The target was a bifunctional nuclease family protein from Brevibacterium, possibly a single domain of it, and the starting design was a helical minibinder of 90 residues. Nothing was tested at the bench: all structures and effects on binding were computed.

Target sequence: MSDIQLEVVGVRVEMPANQPILLLKAAHAPRFLPIWIGTAEAQAVSIVLRGLEPPRPLSHNLMLEIFRAYDDAPERVVITAQEQHVFHAAIHTSMGKVLDARPSDAVPLALLAQCPVYTTGDLLDSAGIDAPQPDEEEVAQFRDFLDHVSPEDFENGDG

Starting design: DEDEEEIQELIVLALIYLKRHGIVDEDNREQAEYYASFIIRYLKKLGLDSEQIIRIVAEVFSEAKKSGVPYGDFRKILALAAKIVRRLRQ

Structure prediction before any mutation:
């Protein structure tokens, strides 16, 4: 029942809807967890990912200062569930609190706090996407097939 | 492996589109994931951008669904891909 550690890949855009996706990857497998987020959330996550230092603290920076003011810190983040296409995350704090959060807030907090992000095997199985590497023999067959296909192969009665 | 990471991300983005539009479901997801990787790797070598690649992969599997081609039918999936790629190169 071990949680699976995730790497933050970044923010990507889902085509053609142009909706931002927070993309996470299992640390030791080509298994990905895509999380749709809003434009404002994507911008905030991107600022943290780029390591920009704004002249005034932005919201996630202020949230960390609030933790510090109460002698607490994010210790780990777990992306726990998806209900009706809404993902839930839990922020576990050094004082033993468990805070409910959107992944679009929990993940940038984890990046700023330099704490790990996890998910469950069940969620990765249900909401994740695998990007397996193909068999070398089949890759060669595919290349050969495409390299030798001619227009005439499709003229006879194809729709 | 920088090229491999980019390819993996493209596979994921294409599958997100396919799942969202009902082209891929639990019965055929593993096969679609597997054969999309072949098509995407080839299209990257042709120099196509990400939007073009995702659109082509989506068309291949959408056409396969309309035509009743099982996603595990290696020859027919590749024939559809070749037909669509050829139309694009015109």
């Amino acid at each position: 029942m071990s949680d699976i550690q995730l790497e933050v890949v970044g923010v990507r855009v889902e085509m053609p809807a142009n909706q931002p996706i927070l993309l996470l990857k299992a640390a030791h497998a080509p298994r990905f967890l895509p999380i749709w987020i809003g434009t404002a959330e994507a911008q905030a996550v991107s600022i943290v990912l780029r390591g920009l230092e704004p002249p005034r603290p932005l919201s996630h920076n202020l949230m960390l200062e609030i933790f510090r003011a109460y002698d607490d810190a994010p210790e780990r983040v777990v992306i726990t569930a998806q209900e009706q296409h809404v993902f839930h995350a839990a922020i576990h704090t050094s004082m033993g609190k468990v805070l409910d959060a959107r992944p679009s807030d929990a993940v940038p907090l984890a990046l700023l706090a330099q704490c790990p992000v996890y998910t469950t095997g069940d969620l990765l199985d249900s909401a994740g996407i695998d990007a397996p590497q193909p068999d070398e023999e089949e890759v060669a067959q595919f290349r050969d097939f495409l390299d030798h296909v001619s227009p005439e192969d499709f003229e006879n009665g194809d729709g | 492996d920088e090229d491999e990471e980019e390819i993996q991300e493209l596979i994921v983005l294409a599958l997100i589109y396919l799942k969202r539009h009902g082209i891929v479901d639990e019965d055929n997801r593993e096969q679609a994931e597997y054969y999309a990787s072949f098509i995407i790797r080839y299209l990257k070598k042709l120099g196509l951008d990400s939007e073009q690649i995702i659109r082509i992969v989506a068309e291949v599997f959408s056409e396969a669904k309309k035509s009743g081609v099982p996603y595990g039918d290696f020859r027919k999936i590749l024939a559809l891909a070749a037909k669509i790629v050829r139309r694009l190169r015109q």

The binder engaged two regions. Helix 1 lay across the target's strands and an adjacent loop, with binder V12 and I16 against a hydrophobic patch that included target F32, P34, W36 and I129. Nearby, binder E9 and R20 formed salt bridges with target R12 and E14, respectively. Helices 2 and 4 held the target's C-terminal region, where binder F38, I39, Y42 and L78 gathered around target F142. Each step mutated the best design so far, called the template.

## Step 1: Y34W and R41Y

The Y34W/R41Y variant looked like a worse binder than the template in the prediction. In helix 2, Y34 had hydrogen-bonded to target E138, and R41 had rested against target P134. Tryptophan lacks the hydroxyl, and tyrosine is less flexible than arginine, but the variant could not be placed reliably, so the cause remained open.

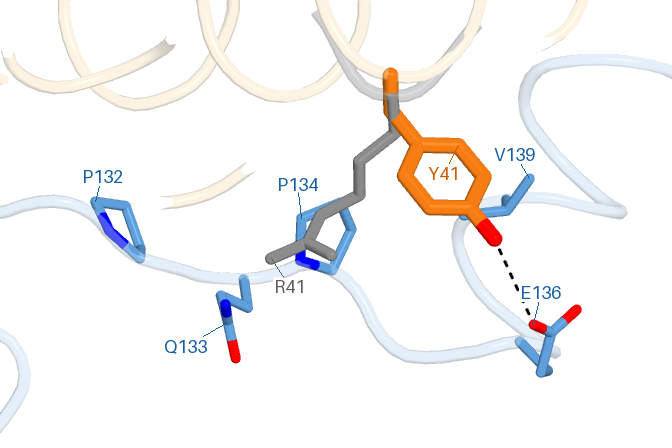
R41Y near target P132, P134 and V139, with the old side chain in gray, the new in orange and target residues in blue. Throughout, dashed lines are the polar contacts of just the one model drawn; a bond that most other predictions lack is treated as absent in the text.

## Step 2: V12P and R20D

Introducing V12P and R20D into helix 1 greatly decreased predicted affinity. V12 had contacted target F32 and I129, while R20 had engaged target E14, Q19 and W36. No dependable complex emerged. Proline may have distorted the helix, and aspartate may have been repelled by E14.

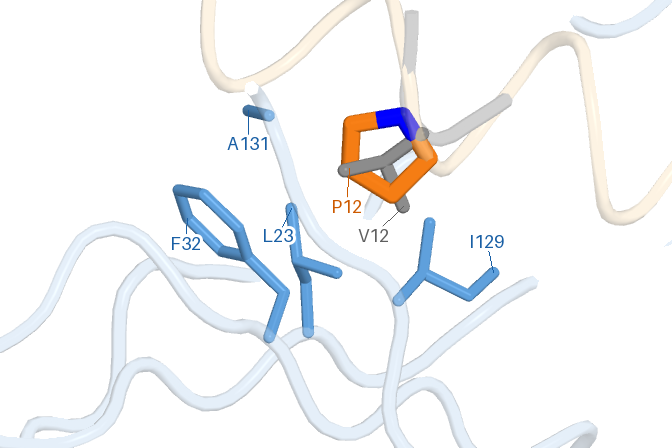
V12P beside target L23, F32 and I129.

## Step 3: E9R and A82R

When E9R and A82R were made, predicted binding went down. The first turned the salt-bridge partner of target R12 into a like charge; the second put a long, charged side chain in helix 4 where alanine had met target V149. Either could have been harmful, and the binding mode became uncertain.

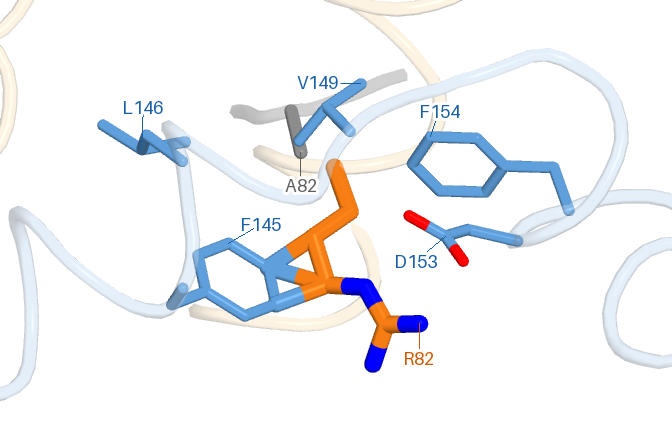
A82R among target L146, V149 and F154.

## Step 4: Y34V and F74K

Predicted binding after Y34V and F74K was essentially unchanged. Valine gave up the hydrogen bond to target E138 and found no lasting partner. In helix 4, F74 had only grazed target F142, whereas lysine hydrogen-bonded to target Q141. Binder S37 also gained a bond to the backbone of target P132, so gains and losses may have cancelled. The template was retained.

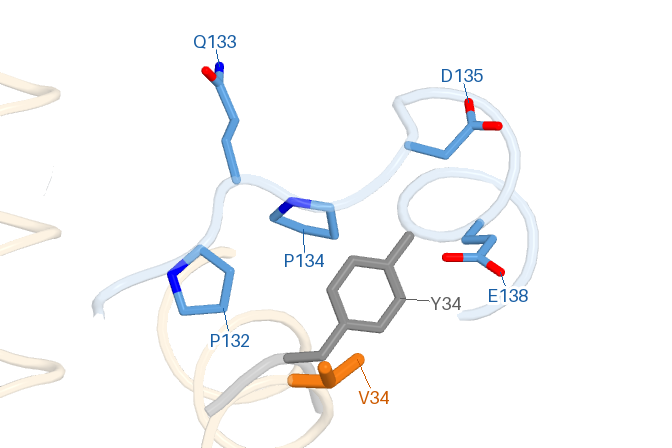
Y34V near target P132, P134 and E138.

## Step 5: R20V and A82I

The R20V/A82I variant was predicted to bind much like the template, which was kept. Valine surrendered arginine's salt bridge to target E14 and its contacts with Q19 and W36, while isoleucine met target F154 instead of V149. The polar network of R20 appeared dispensable, unless I82 compensated for it.

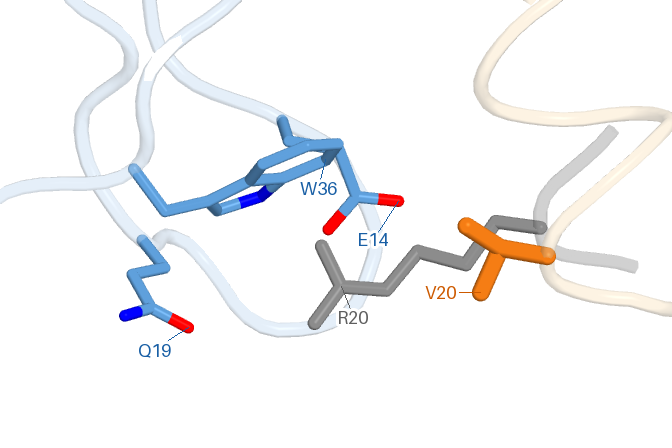
R20V beside target E14, Q19 and W36.

## Step 6: I16K and R29P

Given I16K and R29P, the binder was expected to bind far worse. I16 had nestled among target I21, P34, W36 and I129, a greasy site where burying lysine would be costly. Proline, in helix 2, removed a side chain that had hydrogen-bonded to the backbone of target G128 and may also have strained the helix. No reliable arrangement was found to distinguish these effects.

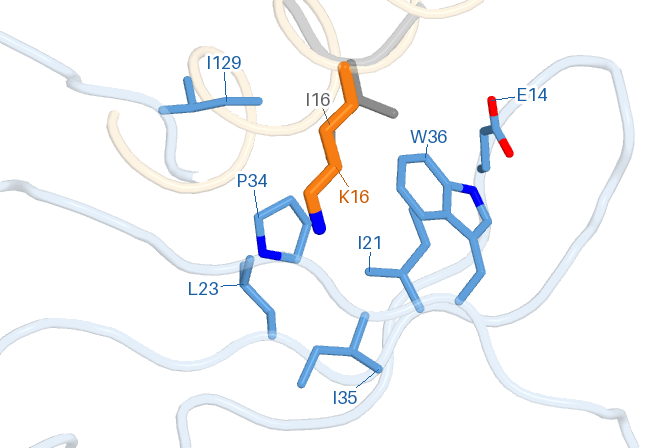
I16K among target I21, P34, W36 and I129, with the variant laid onto the earlier design's pose.

## Step 7: V12F and L78N

In the model, the V12F/L78N variant looked like a much worse binder. Phenylalanine may have been too large for valine's place against target F32 and I129. Asparagine put a polar amide where L78 had met the rings of target F142 and F145. Both explanations were inferences, since the complex could not be modelled with confidence.

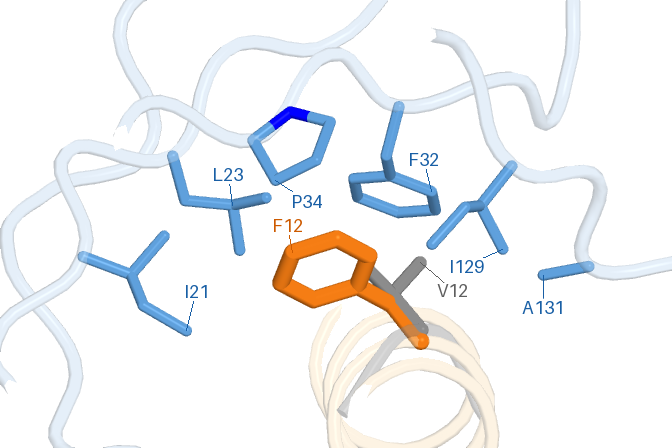
V12F near target L23, F32, P34 and I129.

## Step 8: E9W and V12R

Introducing E9W and V12R sharply decreased computed affinity. Tryptophan removed the salt bridge to target R12, and arginine brought bulk and charge to the hydrophobic site at target F32 and I129. The variant's placement was again uncertain. Position 12 seemed restrictive, although none of its replacements had been made alone.

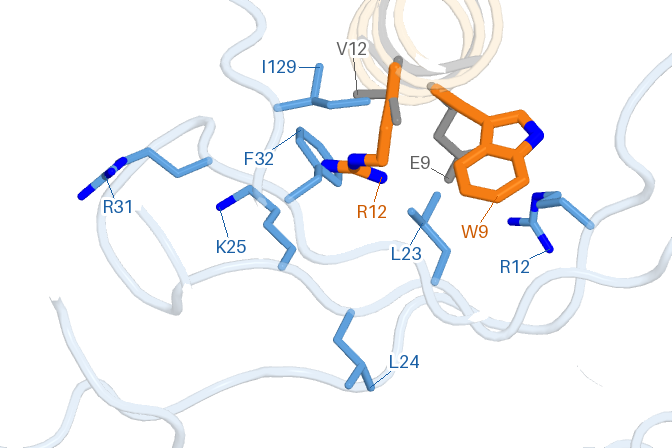
V12R and E9W near target R12, F32 and I129, with the variant laid onto the earlier design's pose.

## Step 9: E51Q and A82I

With E51Q and A82I, predicted binding stayed about level, and the template stood. Position 51, in helix 3, only brushed target M15 with either side chain. I82 left target V149 for L146 and P151. Its differing partners here and in step 5 suggested room for a larger hydrophobe, without a clear reward.

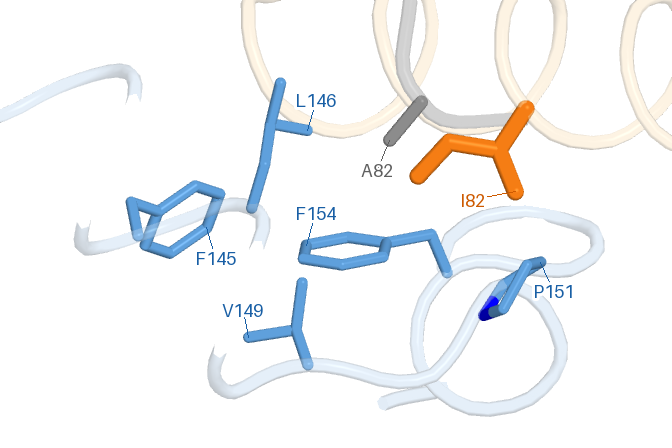
A82I among target L146, V149, P151 and F154.

## Step 10: E33D and F38Y

Predicted binding after E33D and F38Y improved, and this variant became the template. E33 had hydrogen-bonded to the backbone of target D130, but at the price of lying near its negative charge. The shorter aspartate withdrew, only skimming target P132. Y38 kept phenylalanine's contacts with target P134, E138 and F142, reached V139 and added a hydrogen bond to E138. Binder Y42 also gained a bond to target D147. Reduced repulsion and the new hydroxyl could each have contributed.

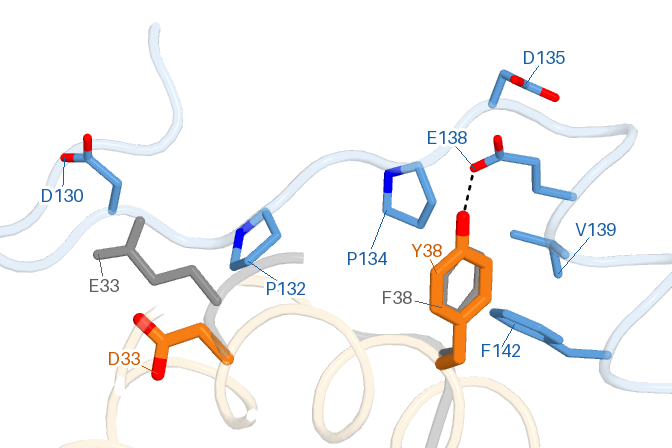
F38Y and E33D near target D130, P132, E138 and F142.

## Step 11: E4M and R41E

The E4M/R41E variant was predicted to be a far weaker binder than the new template. E4, in helix 1, had made only marginal contact with target Q133, whereas R41 had lain against target P134 and hydrogen-bonded to the backbone of P132. Glutamate cannot donate that bond and adds negative charge beside an acidic stretch. R41E was therefore the likelier cause, though no trustworthy structure supported this.

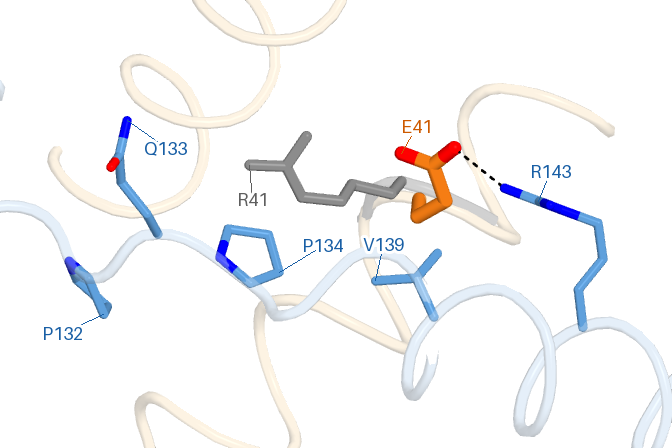
R41E near target P132, P134 and V139.

## Step 12: D33S and L78I

Given D33S and L78I, the binder was expected to bind no differently, and neither was adopted. Serine settled against target P132 more fully than aspartate had, and isoleucine preserved leucine's contacts with target F142, F145 and L146. Position 33 apparently did not need an acid.

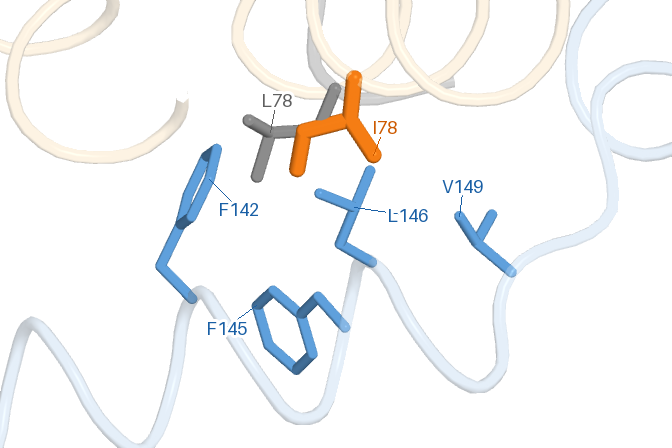
L78I against target F142, F145 and L146.

## Step 13: I16Q and H21Q

The I16Q/H21Q variant looked like a worse binder in the prediction. Q16 still reached target P34, W36 and I129 but lost I21, while Q21, also in helix 1, lost histidine's faint contact with target P16. Together with step 6, this suggested that the site around position 16 preferred a nonpolar side chain.

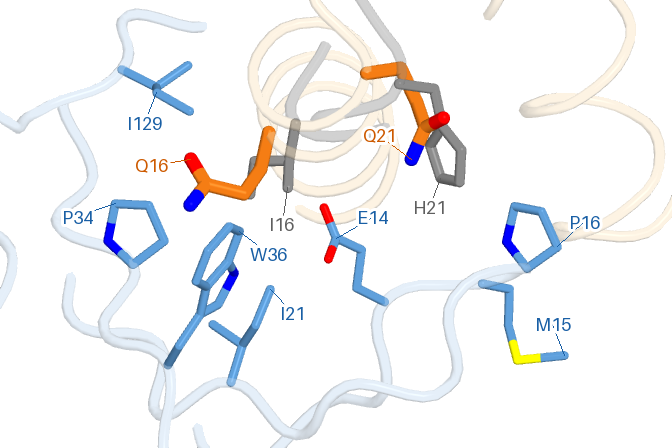
I16Q and H21Q near target P16, I21, P34 and W36.

## Step 14: F74K and L78A

Introducing F74K and L78A increased predicted affinity, and both were carried forward. Lysine maintained the contact that F74 now made with target F142 and added a hydrogen bond to Q141. Alanine still met target F142 and F145 but no longer L146. Binder Y34 traded its bond to target E138 for contact with P132. The smaller residue may have let helix 4 seat differently, but F74K had been neutral with another partner in step 4, and neither mutation could be credited alone.

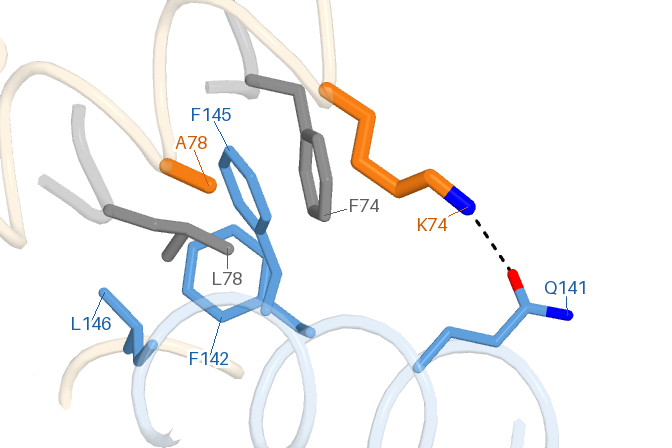
L78A and F74K near target Q141, F142, F145 and L146.

## Step 15: E9V and Y17R

When E9V and Y17R were made, predicted binding went up, and both were kept. Valine abandoned the salt bridge to target R12 and lay against target L23 and F32, extending the hydrophobic face of helix 1. Y17 had rested on target M15 and P16; arginine formed a salt bridge with target E14 and a hydrogen bond to the M15 backbone. Either change could have driven the gain.

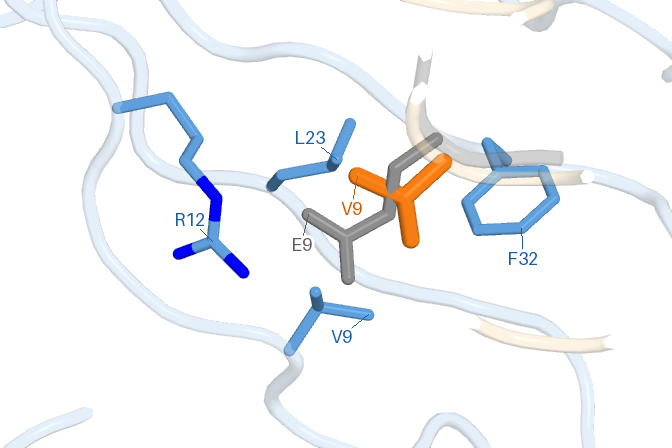
E9V near target R12, L23 and F32.

## The resulting design

The step 15 variant was the best overall, carrying E9V, Y17R, E33D, F38Y, F74K and L78A. It was predicted to bind far better than the starting design, with a confidently modelled interface.

Final design: DEDEEEIQVLIVLALIRLKRHGIVDEDNREQADYYASYIIRYLKKLGLDSEQIIRIVAEVFSEAKKSGVPYGDKRKIAALAAKIVRRLRQ

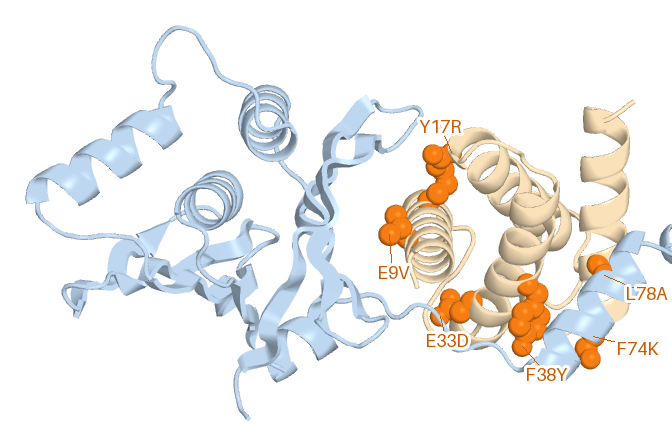
The final complex, with the target in pale blue, the binder in pale orange and side chains that differ from the start as orange spheres.

Although mutations were only ever made in pairs, the predictions favored a consistent pattern. Helix 1 needed compact hydrophobes, binder V9, V12 and I16, over target L23, F32, P34, W36 and I129, with binder R17 pairing with target E14 at the edge. Target F142 anchored the other region, surrounded by binder Y35, Y38, I39, K74 and A78; in the final model, K74 also reached target E138 and Q141. Short side chains suited binder position 33, arginine suited 41, and alanine or isoleucine was accepted at 78 and 82.

The predictions argued against helix-breaking prolines, bulk or charge at binder position 12, polar residues at 16 and 78, arginine at 9 and 82, and acids at 20 and 41.